# Reading a nanobody interface on a Marinobacterium exonuclease domain

A glutamate sits between a leucine and a phenylalanine on a helix of the target, an exonuclease domain-containing protein from Marinobacterium. This charge amid hydrophobic neighbours marks a site that also takes in nearby loops and a short strand. The binder is a nanobody of 117 residues, which meets the site with its three complementarity-determining regions (CDRs) and part of its framework.

Target sequence: MDIICLDFEASGLGTSSYPIEVAWRDAGSGEQDSFLIDPQSVPGWTHWDEVAEGIHGLAREELHDQGVTAAAACWRLNRALEGKMVYCDALEFDHFWMRRLYDAAQMRPLFQLRGLEVLLSAVQRQRFLDAIECQDRNHRALDDVADLISALQYAYQKA

Starting nanobody: QLQLVESGGGLVQAGGSMRLSCAASGSFDYHIDGWHRQAPGKQRELVAAIGDGGALYDDSVKGRFTISRDNTKNTVYLQMNSLKVEDTAVYYCARLVFLDDGDEYYWGQGTQVTVSS

Here is the predicted structure of the unmutated complex.
């Protein structure tokens, strides 16, 4: 299966939210990446949802210590994904966070982001949703990407 | 080629309700719709967006505003309840369309919403 999946974790779910972690994996090649994004690199990225922190488990101090700048994040993603079609679970959220990141860096994405539902027939979509519902996730970006790929593999099989 | 036309704006007292509509004159297989607003002297900001997987809201309107859409009528709505003076702005409908050669963002012309105390 020659599909690249991507996921963001964010400070929350509102329009003031911003990405704090990103991961992607190429299901065909096995190439992947995962890293944190330091919100201090962007003036005004001060929103913080404590409920979201309880879910993803990332502390602001960890983001400050280990996160890359918004510009470095965009360079790293563009270098790896240039010219690729990349798929995500919830396009309306992941696309919003991608735009927040690239606007902050004053850069443009060199890859295209789409919802993974465009890869699935109605029957395959139901199998995908069944697989996702059976997963127990820690809401970290790389683990979520691995789960998306596993659910896609299940959806494509005639089991 | 895609045109977006907003309607439903006007004057309303604080605490009141108003429903904005946005009619689109073209459609694509997949798109994300949104409402943005621009108050005098401020930058345009996203108020709400909706796709097939759900909706997101600005924190200042969450619980008071509801974005919805009817893809069979090619129309997007913003139901605004418990309106406040700070909600006064020009409201713009927007549609993000995903084409083979890239994403394209379309804007309406805007409709004025004025909330009086």

Every structure here is a prediction, and every effect on binding is judged from the computed interface rather than measured. Residues are numbered sequentially along each chain, not by an antibody scheme. Each mutant adds one substitution to the running best, initially the starting nanobody, and is compared with it.

## 1. Leu56→Asn

Leu56→Asn, in CDR2, gives a large predicted loss. The leucine lies against Thr15, Phe93 and Phe96 of the target, spanning a loop and a helix, whereas the mutant cannot be placed reliably on the site. Asparagine is close to leucine in size, so the likely fault is a polar amide facing aromatic rings that make poor hydrogen-bonding partners. Leucine stays.

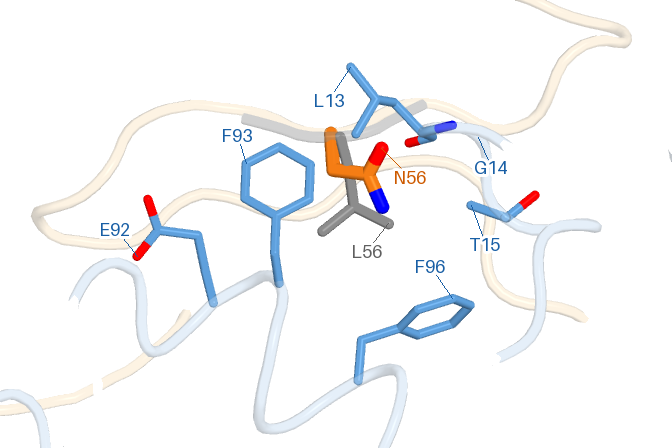
Leu56→Asn laid onto the earlier pose near target Thr15, Phe93 and Phe96, with the old side chain gray, the new one orange and target residues blue. These views use one predicted model apiece and draw its polar contacts as dashes; only those that persist from model to model count as bonds in the text.

## 2. Asp100→Asn

Asp100→Asn, in CDR3, leaves predicted binding about the same. The aspartate only grazes the target's Gln112, while the asparagine forms a backbone hydrogen bond to it. Neither that bond nor the removal of a negative charge brings a clear benefit, and the substitution is set aside.

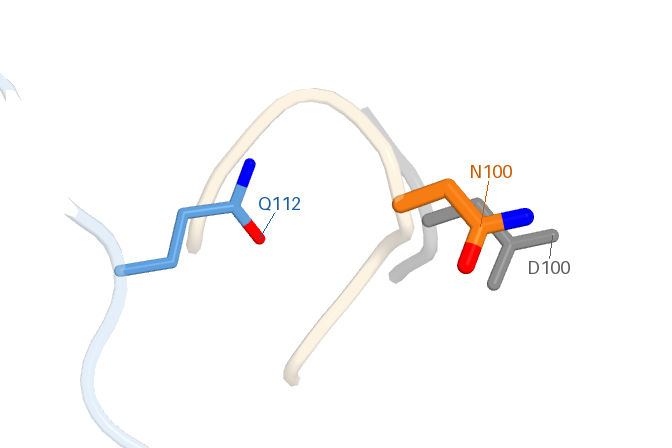
Asp100→Asn beside target Gln112.

## 3. Leu99→Ile

With Leu99→Ile, also in CDR3, the prediction is essentially unchanged. Both residues hydrogen-bond to the target's Arg114 through their backbone, which may be why the branching of the side chain matters little. A salt bridge from the binder's Asp103 to the same arginine disappears at no evident net cost. The running best keeps leucine.

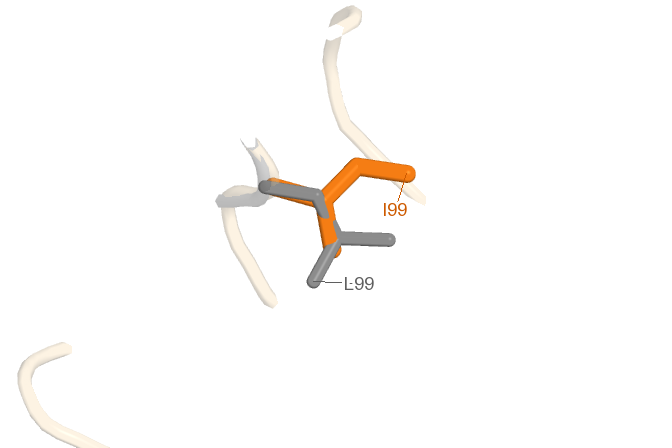
Leu99→Ile, with no target residue near enough to be drawn.

## 4. Ile32→Val

A large predicted loss follows Ile32→Val in CDR1. Isoleucine rests on Leu91 and Glu92 of the target helix; with valine, no dependable binding arrangement emerges. Valine is also hydrophobic and β-branched, but one carbon smaller, which suggests that this contact needs the full reach of isoleucine. The mutant is dropped.

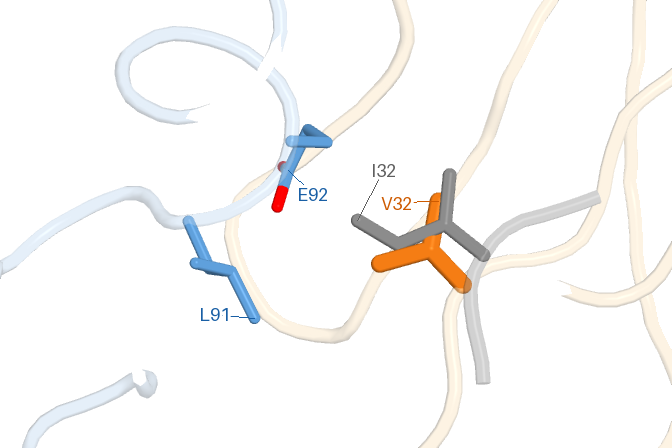
Ile32→Val with target Leu91 and Glu92.

## 5. Gly54→Lys

Gly54→Lys, in CDR2, produces a predicted loss. Lysine preserves the backbone hydrogen bond to the target's Glu92 and adds packing against neighbouring Phe93. The backbones of binder Gly51 and Asp52 now bond to Glu92 too, but binder Ile32 no longer rests on it. The rearrangement around this glutamate may cost more than the added contacts return, and glycine is retained.

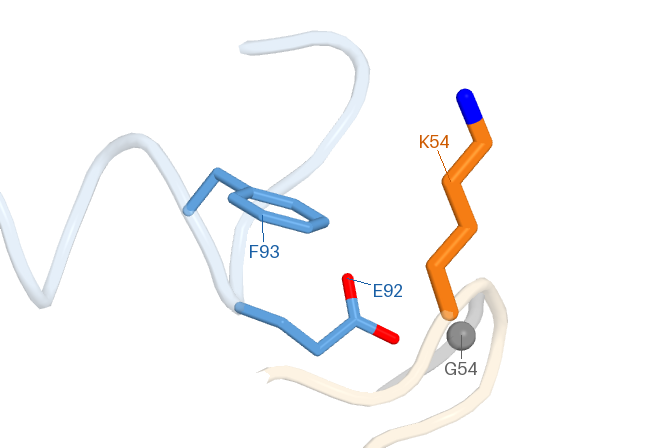
Gly54→Lys with target Glu92 and Phe93.

## 6. Tyr30→Glu

Tyr30→Glu, in CDR1, yields a predicted gain and becomes the running best. Tyrosine lies against the target's Leu91 and Glu117. Glutamate keeps the Leu91 contact and adds a hydrogen bond to the backbone of target Gly115, in the strand. A carboxylate is a good acceptor for a backbone NH, and that bond plausibly outweighs the drawback of bringing a negative charge near Glu117.

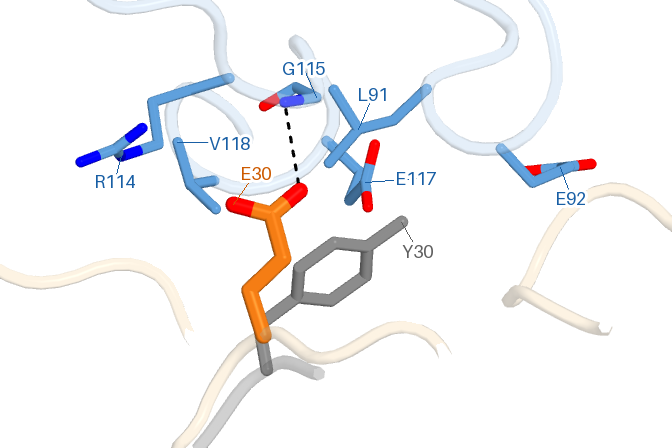
Tyr30→Glu among target Leu91, Gly115 and Glu117.

## 7. Ile32→Asn

For Ile32→Asn, the result is a large predicted loss. In place of isoleucine's packing against target Leu91 and Glu92, there is no convincing model of the complex. Since both a smaller hydrocarbon and a polar amide fare badly, the position appears to need size and hydrophobicity together. Isoleucine remains.

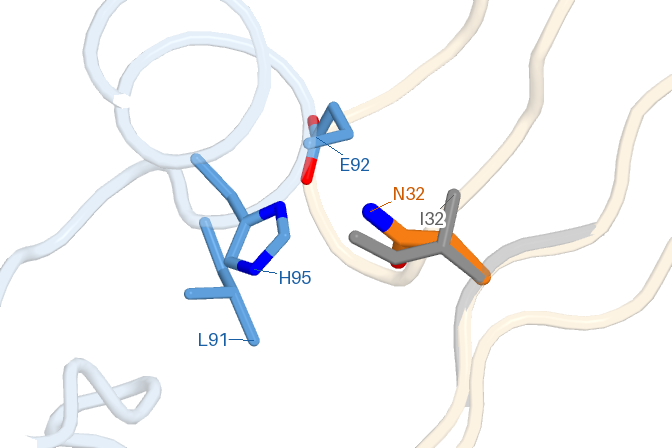
Ile32→Asn laid onto the earlier pose, with target Leu91, Glu92 and His95.

## 8. Asp100→Tyr

Asp100→Tyr brings a predicted gain and is carried forward with Glu30. By this stage the aspartate already makes a backbone hydrogen bond to target Gln112, and tyrosine simply keeps it, while the salt bridge between binder Asp103 and target Arg114 is lost. These contacts do not explain the improvement. Removing the charge is unlikely to be the whole reason, because asparagine does so without benefit in mutant 2.

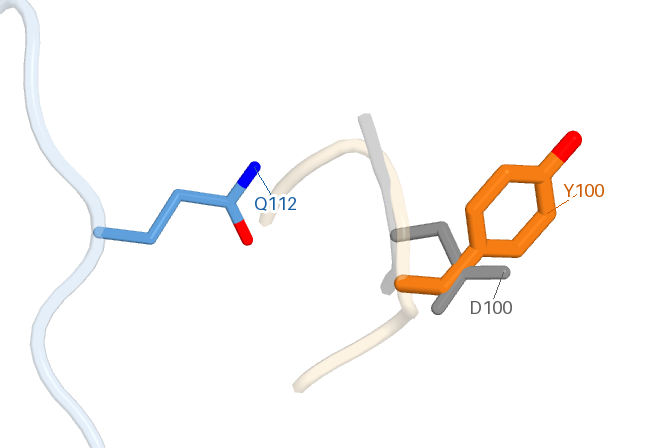
Asp100→Tyr beside target Gln112.

## 9. Asp58→Thr

In CDR2, Asp58→Thr registers as a predicted loss. Either residue hydrogen-bonds to Thr15 in a target loop and packs against it, so the contacts leave the difference unexplained. A carboxylate may be a better partner than a neutral hydroxyl for that threonine, but this is conjecture. Aspartate stays.

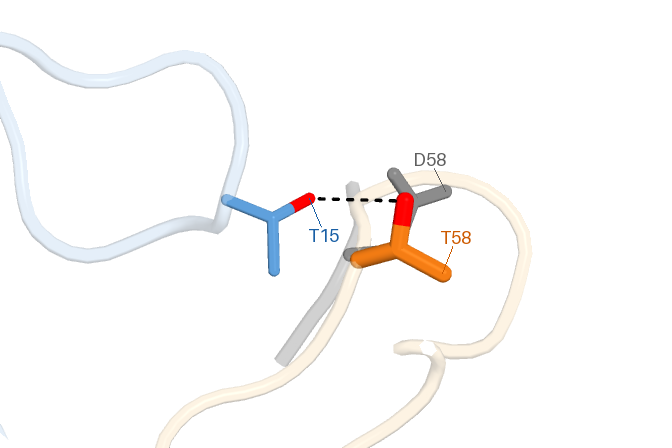
Asp58→Thr beside target Thr15.

## 10. Glu30→Lys

Reversing the charge with Glu30→Lys leads to a predicted loss. Lysine forms a salt bridge with target Glu117, and binder Asp52 no longer sits close to that like charge. Elsewhere, binder Asp58 adds a backbone hydrogen bond to target Thr15, binder Asp103 recovers its bridge to target Arg114, and binder Tyr105 meets target Arg99.

Lysine, however, gives up both the packing against target Leu91 and the bond to the target's Gly115 backbone. Those seem to be worth more, perhaps because water competes effectively with charge pairs at a protein surface. Glutamate is kept.

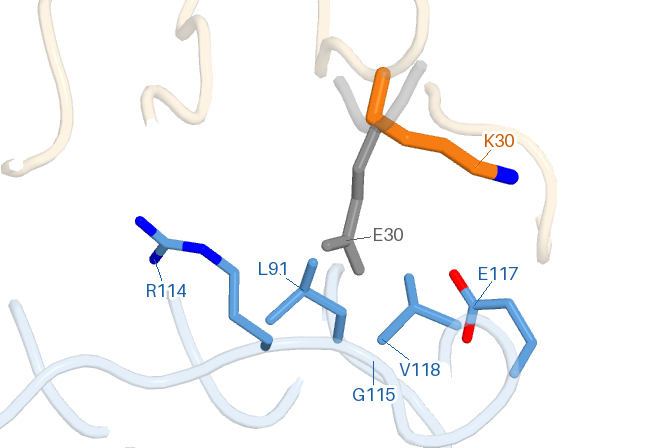
Glu30→Lys among target Leu91, Gly115 and Glu117.

## 11. Phe98→Val

Phe98→Val, in CDR3, comes out as a predicted loss. The aromatic ring spans Leu91 and His95 on the target helix and Arg114 on the strand, whereas valine only brushes Leu91 and the strand. New contacts appear nearby: binder Glu30 with target Arg114, the binder's Leu99 backbone with target Gln112, and binder Tyr100 with target Met85. They apparently cannot replace the broad face of the ring, so phenylalanine stays.

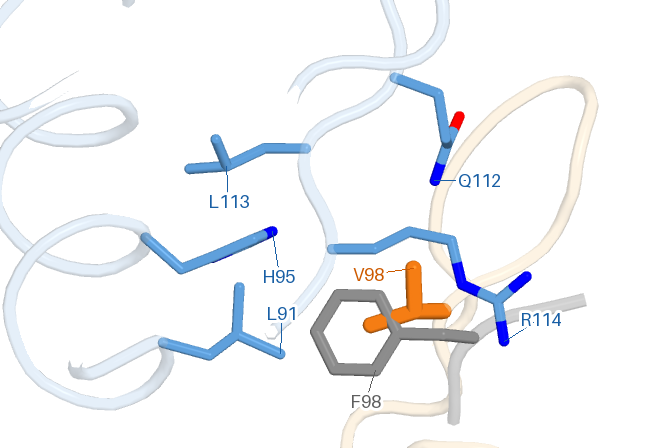
Phe98→Val with target Leu91, His95 and Arg114.

## 12. Gly51→Thr

Gly51→Thr, in CDR2, causes a large predicted loss. Glycine is only just in touch with target Glu92. Threonine reaches target Phe93, and the nanobody shifts on the site: its Leu56 picks up target Leu13 and Gly14, and its Glu30 trades target Leu91 for Arg114. Binder Ile32 loses its hold on both Leu91 and Glu92. There is probably no room for a branched side chain in the original arrangement, and glycine is retained.

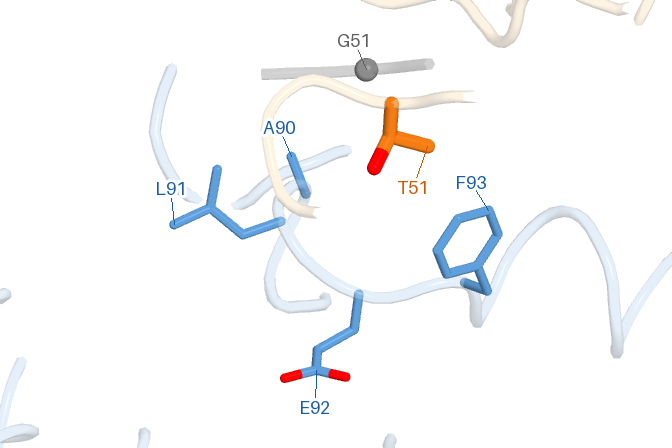
Gly51→Thr with target Leu91, Glu92 and Phe93.

## 13. Glu30→Tyr

Restoring the starting residue with Glu30→Tyr gives a predicted loss. Tyrosine still lies against target Leu91 and now hydrogen-bonds to target Glu92, but the bond to the target's Gly115 backbone is gone. Of the residues tried here, only glutamate makes that bond, which strengthens the inference that it underlies the preference. Glu30 remains in the running best.

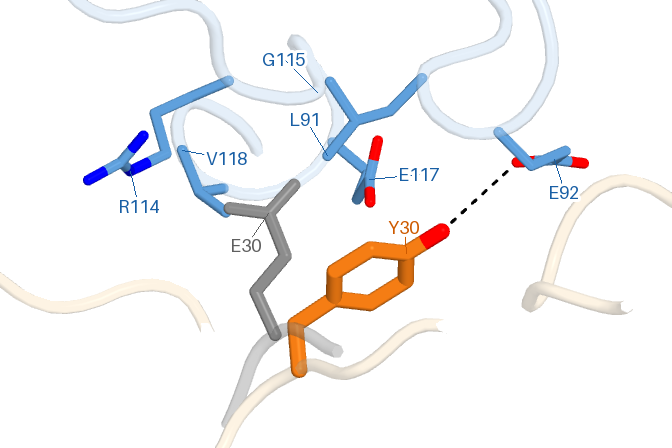
Glu30→Tyr among target Leu91, Glu92 and Gly115.

## 14. Asp101→Tyr

Asp101→Tyr, in CDR3, makes no appreciable predicted difference. Both side chains sit at the margin of the site, scarcely reaching target Gln112. The exchange that helps at position 100 thus does little one residue along, and it is not adopted.

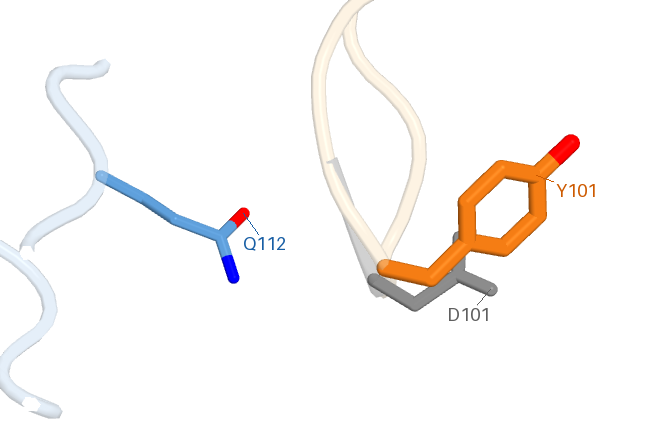
Asp101→Tyr beside target Gln112.

## 15. Leu96→His

The CDR3 substitution Leu96→His incurs a large predicted loss. Histidine keeps leucine's packing against target His95 and adds a hydrogen bond to it. Binder Asp103, however, loses its own bond to His95 and pairs with target Arg114, while binder Ile32 gains contact with His95. The new hydrogen bond therefore only replaces an old one, possibly at the price of burying a polar ring where a hydrocarbon fits well. Leucine is kept.

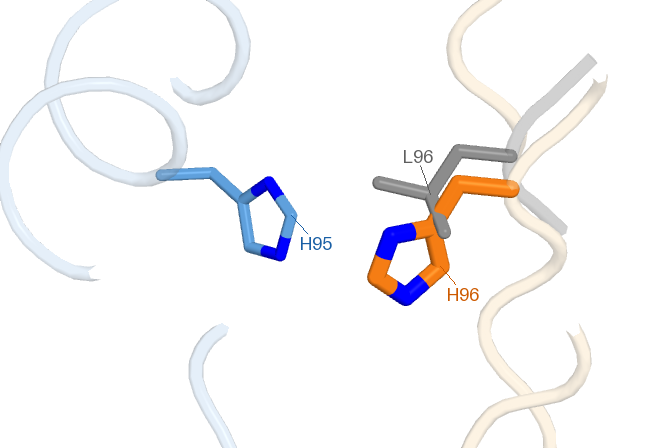
Leu96→His beside target His95.

## 16. Gly53→Arg

A predicted gain accompanies Gly53→Arg in CDR2, and the mutant becomes the running best. Arginine preserves glycine's backbone hydrogen bond to target Glu92, lies along Asp89 and Ala90 in the adjoining target loop, and forms a salt bridge with Asp89. Its long stem and positive tip suit this acidic edge. Unlike the lysines tried at positions 30 and 54, it adds contacts without giving any up, which may account for the benefit.

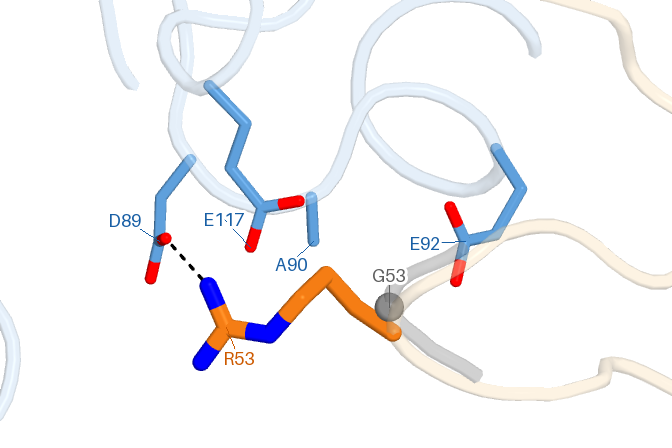
Gly53→Arg with target Asp89, Ala90 and Glu92.

## 17. Leu56→Ile

Leu56→Ile is predicted to be roughly neutral. Isoleucine keeps the contacts with target Thr15, Phe93 and Phe96 and also reaches target Gly14. Set beside the asparagine mutant, this suggests that the patch depends more on hydrophobic bulk than on exact branching. The running best keeps leucine.

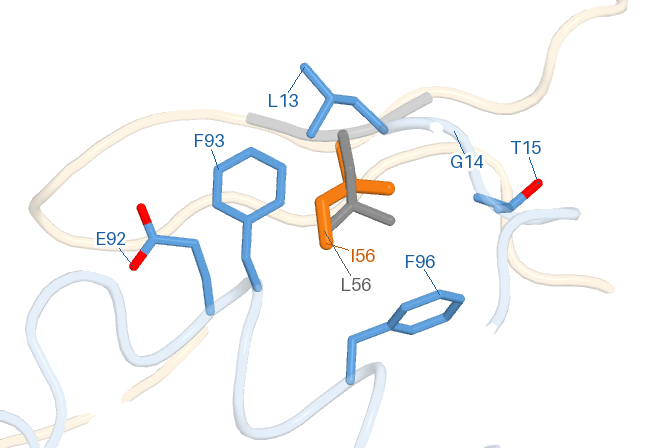
Leu56→Ile among target Gly14, Thr15, Phe93 and Phe96.

## The resulting design

The best design overall is Tyr30→Glu + Gly53→Arg + Asp100→Tyr. It shows a large predicted gain over the starting nanobody, and its interface is modelled with confidence.

Final nanobody: QLQLVESGGGLVQAGGSMRLSCAASGSFDEHIDGWHRQAPGKQRELVAAIGDRGALYDDSVKGRFTISRDNTKNTVYLQMNSLKVEDTAVYYCARLVFLYDGDEYYWGQGTQVTVSS

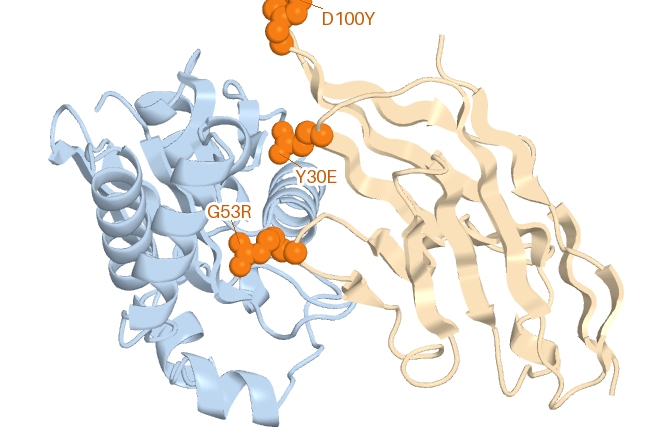
The whole final complex, with the target pale blue, the binder pale orange and the substituted side chains Glu30, Arg53 and Tyr100 as orange spheres.

## What this target wants from a binder

The predictions favor a hydrophobic core over the target helix. The binder supplies Ile32 against target Leu91 and Glu92, Leu96 against target His95, and the ring of Phe98 between helix and strand. Leucine or isoleucine at binder position 56 covers target Thr15, Phe93 and Phe96.

Around that core, they favor well-placed polar groups. The backbone at binder positions 53 and 54 holds the target's Glu92, an arginine at 53 pairs with target Asp89, and a glutamate at 30 bonds to the backbone of target Gly115. Aspartate is preferred to threonine at binder position 58, and tyrosine to aspartate at 100, although the contacts explain neither. Binder positions 99 and 101 tolerate the substitutions tried.

The changes to avoid in the binder, on these predictions, are polar residues at 32, 56 and 96, smaller ones at 32 and 98, and added bulk such as threonine at 51 or lysine at 54. A new salt bridge or hydrogen bond appears to help only when the existing packing on the target's Leu91 and Glu92 is left intact.